Interviewer: The target is the transcriptional regulator MraZ from Leptotrichiaceae: MFIGEFSCKVDNKGRVMMPIKFREQLGSEEFVITRGLDNCINLFPIERWSEVEARLKELKMTNSKHRAYQRFILSAATKLSLDNQGRLSIPASLMKYSEIEKNAIITGSDDRIEIWSEEKWETYMNEKIGIIEDIADEIDF

The starting design is a 69-residue minibinder: SNMSLKDFLRLYLDFRAKARANREQFDALMERRAAAGDGEGVDEDEDAFYQGEEDLQSEFDEALARALS

Computed backbone of the complex, before any changes:
Amino acid sequence: MFIGEFSCKVDNKGRVMMPIKFREQLGSEEFVITRGLDNCINLFPIERWSEVEARLKELKMTNSKHRAYQRFILSAATKLSLDNQGRLSIPASLMKYSEIEKNAIITGSDDRIEIWSEEKWETYMNEKIGIIEDIADEIDF
Amino acid sequence: SNMSLKDFLRLYLDFRAKARANREQFDALMERRAAAGDGEGVDEDEDAFYQGEEDLQSEFDEALARALS
Repeated sequence: MFIGEFSCKVDNKGRVMMPIKFREQLGSEEFVITRGLDNCINLFPIERWSEVEARLKELKMTNSKHRAYQRFILSAATKLSLDNQGRLSIPASLMKYSEIEKNAIITGSDDRIEIWSEEKWETYMNEKIGIIEDIADEIDF
Repeated sequence: SNMSLKDFLRLYLDFRAKARANREQFDALMERRAAAGDGEGVDEDEDAFYQGEEDLQSEFDEALARALS
């Protein structure tokens, strides 16, 4: 289970330091990174990736939306491990998709790690918090 | 006792504000070093930044645990 939210810097080689908490959970084992649905990067431990692959195999290949989704996930999928210093090297295609520049947010999402542009994460979370606060004000009737 | 959604958001927003301050402090240090042409101490500043992120996450986790107990 991955839990937490961490600010990270992206170096000039497209690498980010994995938070110590997540580094301990990943160890030296390989994992898979690919596109997330919210213009973020998903990182799956191999065991979790096997489940994602199984669900993709269950999709109906006669359905164009299912083929598009499968292609969206699989075409960017890359098997990696952290380097000796605990850094993740993000492929250029995923850097472009996520719009990460100098600042990233690495957050846990239970069964996966997500990596976001800092700017996109701030916008996303500010919007969600604003919605929740509006609902709380309406409850005071 | 239980935690309301409003109490959780207050703790979370405080955590985000502190994390933003940690990042801004680091960025300001890097700007000053660049302006002075001084690269000495950059590794130590980076270590402090990442240690700050770990400390803030631990502080937030502890605050949540206290509020839920």

Where do they meet?

Designer: The binder's first helix runs along a helical stretch of the target, from acidic Glu118 and Glu122 to hydrophobic Ile129 and Ile132. Its second helix lies against the target strand from Glu5 to Lys9, which the first helix also reaches. All structures and outcomes here are computed rather than measured, with each mutation's effect inferred from a model's assessment of the interface.

Interviewer: Each candidate is compared with the parent, the best design so far. Is the Phe49Leu variant predicted to bind more strongly?

Designer: No, it is predicted to bind far more weakly. Phe49, in the binder's second helix, rests against target Ser7 and Lys9. With leucine, the binder cannot be placed reliably, suggesting that a smaller, branched hydrophobe is no substitute for the flat ring.

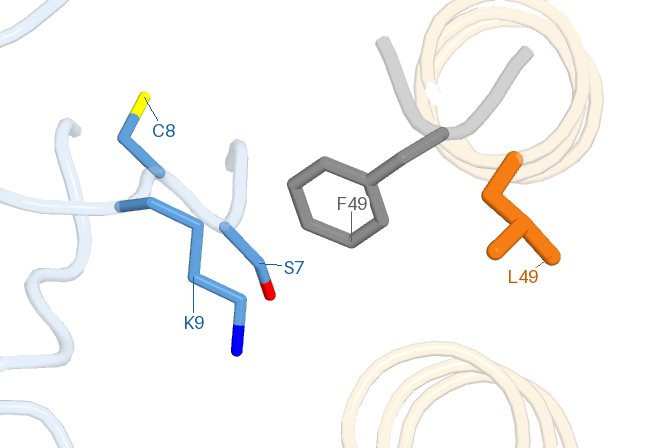
Phe49Leu is overlaid on the parent's pose, with the old side chain gray, the new one orange, and target Ser7, Cys8 and Lys9 blue. In every panel, a dashed line is a polar contact in that particular model; only those that persist from model to model count as bonds in the text.

Interviewer: Verdict on Phe15Tyr?

Designer: Strongly detrimental, by prediction. In the binder's first helix, Phe15 lies against target Glu5. Tyrosine adds only a hydroxyl, yet the binding arrangement becomes uncertain. There may be no room for that group, though the contacts don't settle it.

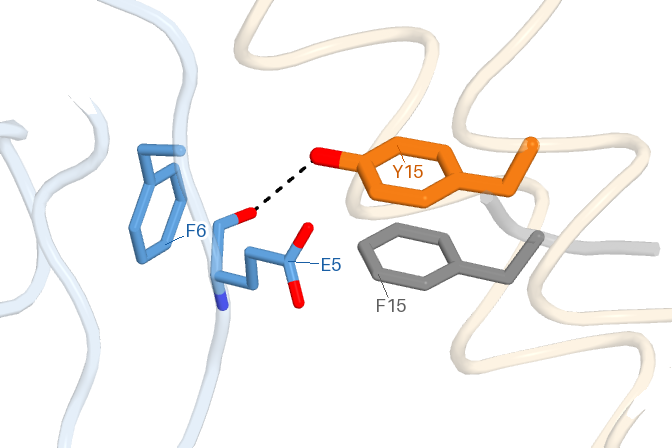
Phe15Tyr is shown with target Glu5 and Phe6.

Interviewer: Does Phe8Leu sacrifice binding strength?

Designer: No, predicted strength improves. This first-helix phenylalanine has no consistent target contact, whereas leucine meets Phe141, the target's last residue. The smaller side chain may let that ring settle against the helix. This candidate becomes the parent.

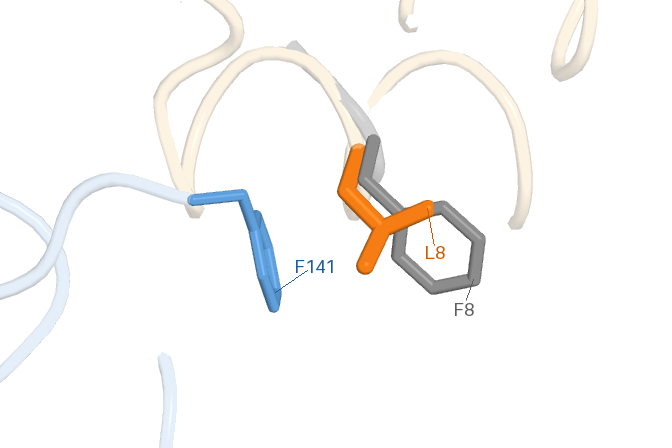
Phe8Leu is shown with target Phe141.

Interviewer: Tell me whether Leu8Met/Leu9Met/Phe15Ser affects binding.

Designer: It seems to: modelled binding weakens greatly. In the first helix, position 8 loses target Phe141 and position 15 loses target Glu5, while position 9 keeps target Ile132 and trades Glu133 for Ile129. Binder Lys6 also loses its salt bridge to target Asp137, and binder Arg16 its hydrogen bond to target Asn126. Lost packing is a plausible cause, but no single mutation can be blamed.

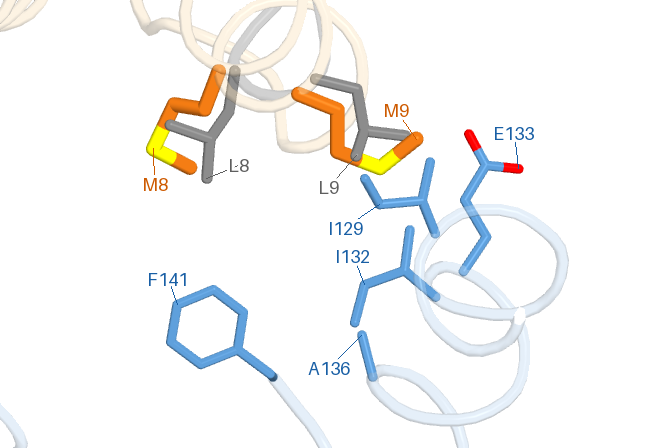
Leu8Met and Leu9Met are shown with target Ile129, Ile132, Glu133, Ala136 and Phe141.

Interviewer: Phe49Gln would impair recognition of the target. True or false?

Designer: True, recognition is predicted to suffer badly. A flexible polar amide replaces the ring against target Ser7 and Lys9, and no dependable complex emerges. Since leucine also fares poorly, the broad aromatic face is probably what matters.

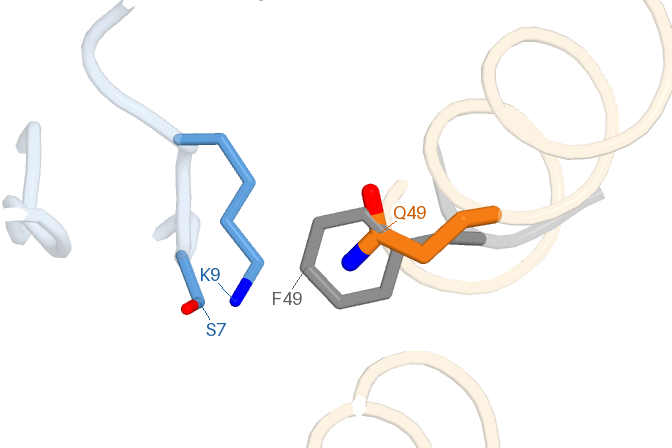
Phe49Gln is shown with target Ser7 and Lys9.

Interviewer: What happens to binding in the Arg16Glu variant?

Designer: It is expected to drop sharply. The binder's first-helix Arg16 hydrogen-bonds to target Asn126 and touches Ile129. Glutamate leaves the binder without a convincing placement. It is shorter and brings a negative charge near target Glu122, which may repel it.

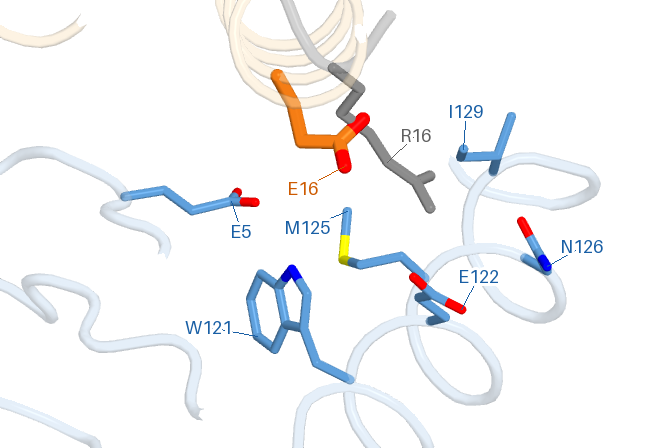
Arg16Glu is shown with target Glu122, Asn126, Ile129 and their neighbours.

Interviewer: Is Tyr12Leu/Tyr50Lys/Asp61Tyr predicted to bind more strongly?

Designer: No, the prediction is much weaker binding. In the parent, first-helix Tyr12 hydrogen-bonds to target Glu5 and lies against Met125 and Ile129. On the second helix, Tyr50 covers target Cys8 and Met17 and bonds to the Lys9 backbone, while binder Asp61 pairs with target Lys21. The variant has no reliable fit. It removes two interface rings and a salt bridge together, so their costs can't be separated.

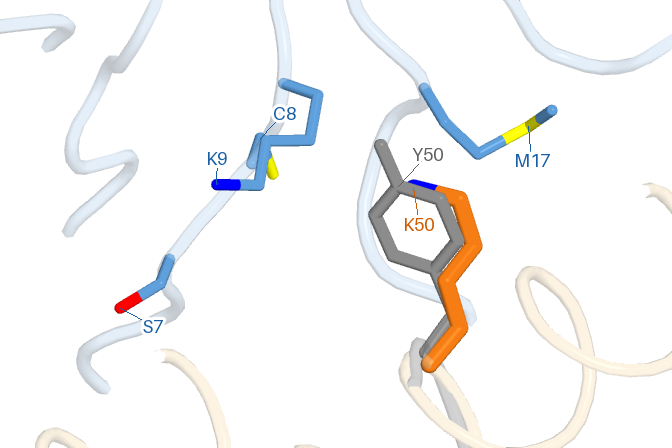
Tyr50Lys is overlaid on the parent's pose, with target Ser7, Cys8, Lys9 and Met17.

Interviewer: Verdict on Arg23Pro?

Designer: Very detrimental in the model. Binder Arg23 hydrogen-bonds to target Ser7 and forms salt bridges with Glu118 and Glu122. With proline, the complex is uncertain. Proline has neither the charge nor a backbone amide hydrogen, so it may both lose those partners and distort the first helix.

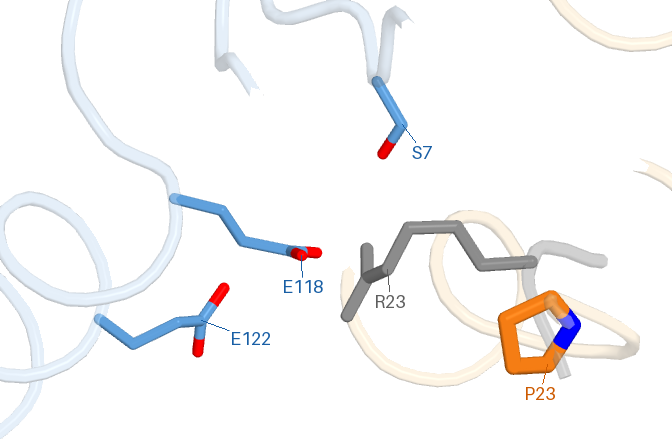
Arg23Pro is shown with target Ser7, Glu118 and Glu122.

Interviewer: Does Gln57Lys sacrifice binding strength?

Designer: Yes, a great deal of predicted strength is lost. From the binder's second helix, Gln57 touches target Gly4 and Phe6 and hydrogen-bonds to the Glu5 backbone. Lysine gives no trustworthy arrangement. A neutral amide that can both donate and accept hydrogen bonds probably suits this strand better than a charged amine.

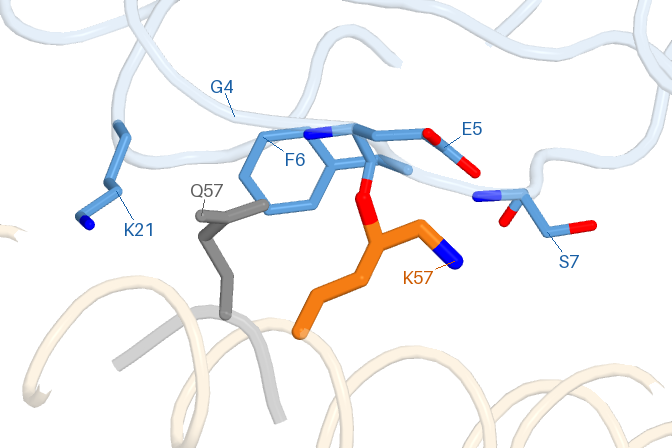
Gln57Lys is shown with target Gly4, Glu5, Phe6, Ser7 and Lys21.

Interviewer: Tell me whether Phe26Asp affects binding.

Designer: It seems to: computed binding weakens. The binder's first-helix Phe26 leans on target Lys9. Aspartate keeps that contact and adds a salt bridge, while binder Glu54 loses touch with target Phe6. The new charge pair may not repay the loss of a ring against lysine's hydrocarbon stem, especially as binder Asp27 already offers that lysine a negative charge.

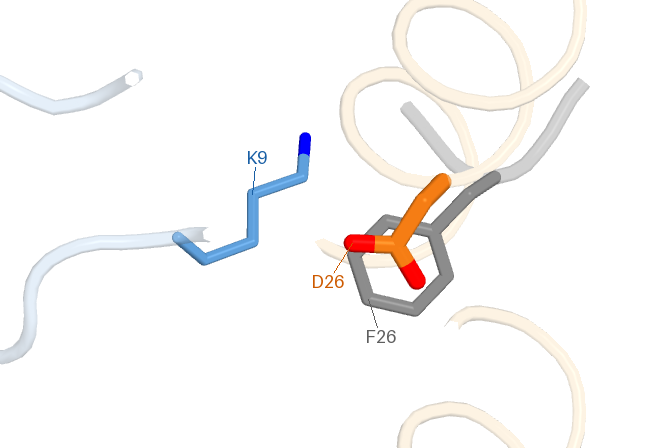
Phe26Asp is shown with target Lys9.

Interviewer: Glu53Val would impair recognition of the target. True or false?

Designer: False; recognition is predicted to improve. The binder's second-helix Glu53 touches target Ser7 and hydrogen-bonds to its backbone. Valine gives up the bond but contacts both Ser7 and Phe6, and binder Arg23 shifts its packing from target Glu118 to Asn103. A compact hydrophobe is probably easier to bury here than a carboxylate. Val53 joins Leu8 in the parent.

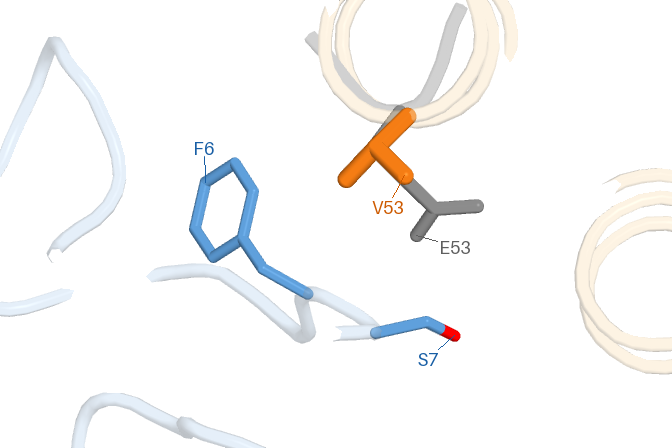
Glu53Val is shown with target Phe6 and Ser7.

Interviewer: What happens to binding with Arg16Glu on this parent?

Designer: It falls steeply in the prediction, as before. Arginine hydrogen-bonds to target Asn126, and glutamate again leaves the docking unresolved. The gain on the second helix apparently cannot offset an acid facing the target's acidic patch.

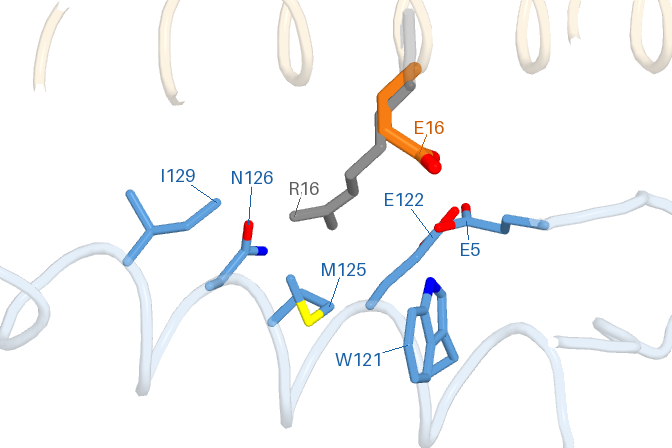
Arg16Glu is shown with target Glu5, Glu122, Asn126 and their neighbours.

Interviewer: Is Ser4Thr/Lys6Arg/Ala19Arg predicted to bind more strongly?

Designer: Yes, it appears stronger in the model. In the first helix, Ala19 only grazes target Ser7, whereas arginine reaches across Glu5, Ser7 and Ile105 and forms salt bridges with Glu5 and Glu122. Binder Arg20 switches from target Glu122 to Glu118. Binder Arg6 keeps lysine's contacts with target Ala136 and Asp137, adding a hydrogen bond to the Glu133 backbone. Loop position 4 only brushes the target's tail either way. Arg19 looks like the main contributor, but this candidate doesn't isolate it. All three mutations pass into the parent.

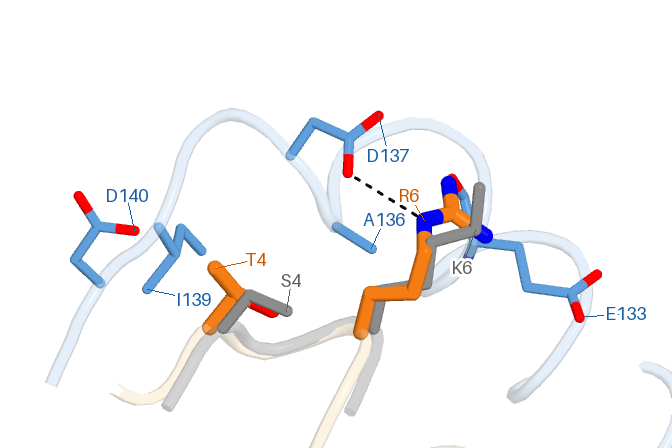
Ser4Thr and Lys6Arg are shown with target Glu133, Ala136, Asp137, Ile139 and Asp140.

Interviewer: Verdict on Leu8Val?

Designer: Neutral, by prediction. Valine meets target Phe141 as leucine does. Both branched side chains make a contact that phenylalanine does not sustain, so compact hydrophobes seem to fit here. The parent keeps leucine.

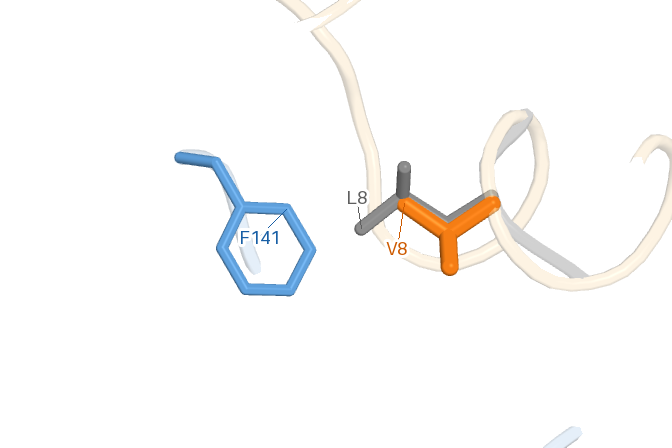
Leu8Val is shown with target Phe141.

Interviewer: Does Val53Trp sacrifice binding strength?

Designer: Yes, modelled strength drops heavily. Tryptophan keeps target Ser7 but loses Phe6, and nearby binder Phe49 comes away from target Ser7 and Cys8. New contacts elsewhere, with target Pro19 and Lys21, don't compensate. The bulky ring probably crowds the second helix's fit against the strand.

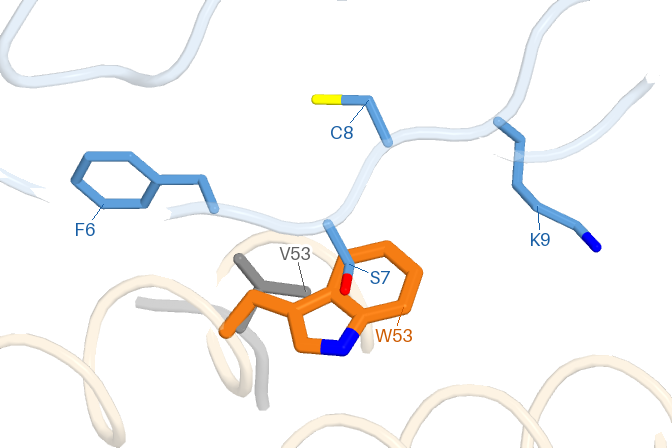
Val53Trp is shown with target Phe6, Ser7, Cys8 and Lys9.

Interviewer: Tell me whether Asn2Val/Arg16Tyr/Arg20Lys affects binding.

Designer: It seems to: predicted binding is far weaker. In the parent, loop residue Asn2 hardly reaches target Phe141, Arg16 bonds with target Glu122 and Asn126, and Arg20 pairs with target Glu118. The variant cannot be positioned with confidence. Losing Arg16 is my suspect, given the glutamate results and the charge retained at 20, but the other mutations may contribute.

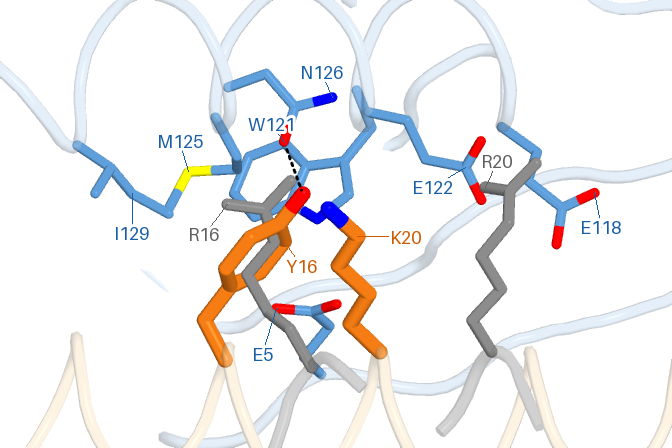
Arg16Tyr and Arg20Lys are shown with target Glu118, Glu122, Asn126 and their neighbours.

Interviewer: Thr4Ser would impair recognition of the target. True or false?

Designer: False; predicted recognition holds steady. Either loop residue just skims target Ile139, Asp140 and Phe141. Binder Ser1 gains a hydrogen bond to the backbone of target Phe141, while binder Arg20 loses its salt bridge to target Glu118. This reversal suggests that threonine adds little to the earlier triple mutation, though it stays in the parent.

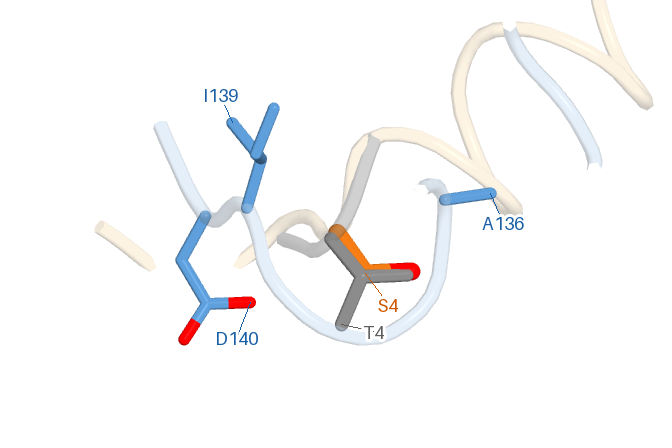
Thr4Ser is shown with target Ala136, Ile139 and Asp140.

Interviewer: What happens to binding in the Glu54Arg variant?

Designer: It is expected to go down a long way. The binder's second-helix Glu54 lies against target Phe6 and Ile20 and hydrogen-bonds to the Ile20 backbone. Arginine yields no credible complex. The carboxylate presumably accepts that bond from a backbone amide, which arginine's side chain cannot do.

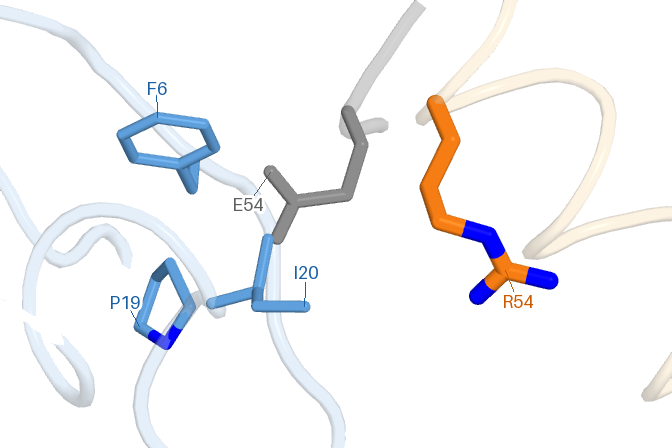
Glu54Arg is shown with target Phe6, Pro19 and Ile20.

Interviewer: Is Arg6Lys predicted to bind more strongly?

Designer: No, computed binding is comparable, and the parent keeps arginine. Lysine retains the salt bridge to target Asp137 but loses the Glu133 and Ala136 contacts, and binder Leu5 loses a backbone hydrogen bond with target Ile139. Either positive residue seems adequate. With both reversals neutral, Ala19Arg is the likeliest source of the triple mutation's gain, although it is never tried alone.

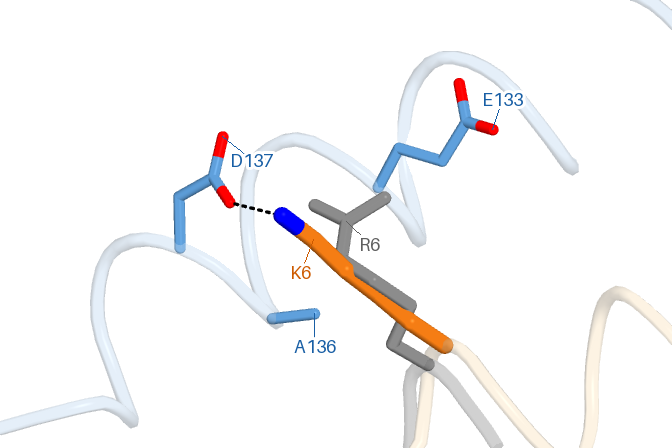
Arg6Lys is shown with target Glu133, Ala136 and Asp137.

Interviewer: Which design comes out best overall?

Designer: The one carrying Ser4Thr/Lys6Arg/Phe8Leu/Ala19Arg/Glu53Val. Its interface is modelled confidently, and it is predicted to bind far better than the starting design.

Its sequence is: SNMTLRDLLRLYLDFRAKRRANREQFDALMERRAAAGDGEGVDEDEDAFYQGVEDLQSEFDEALARALS

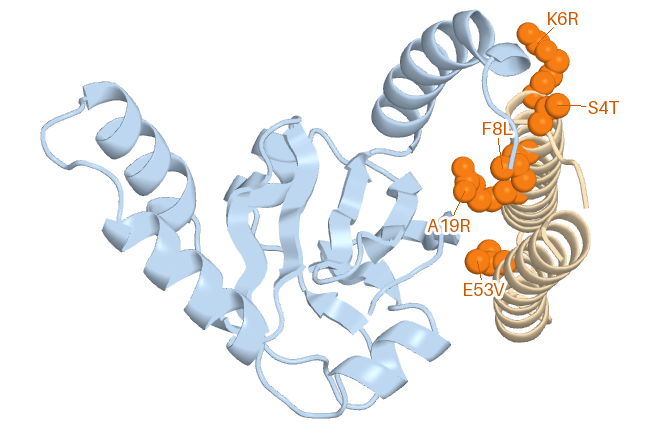
The whole final complex is shown with the target pale blue, the binder pale orange, and side chains that differ from the start as orange spheres.

Interviewer: So what does this target want from a binder?

Designer: The predictions favor an unbroken first helix with arginines at 16, 19 and 23, facing target Glu5, Glu118 and Glu122. Toward the target's tail, they favor leucine or valine at binder position 8, against target Phe141. Binder Leu5, Leu9 and Tyr12 cover the neighbouring hydrophobic surface, though none is changed alone. Position 6 takes lysine or arginine, and position 4 serine or threonine.

Along the target strand, they favor phenylalanines at binder positions 15, 26 and 49, with a small hydrophobe such as valine at 53. Binder Tyr50, Glu54 and Gln57 supply hydrogen bonds to the target's backbone.

They argue against an acid at 16 or 26, proline at 23, tyrosine at 15, losing the ring at 49, and great bulk at 53. Positive charge is favored where it meets the target's acidic side chains, and disfavored at 54 and 57, where the hydrogen-bonding partner is backbone.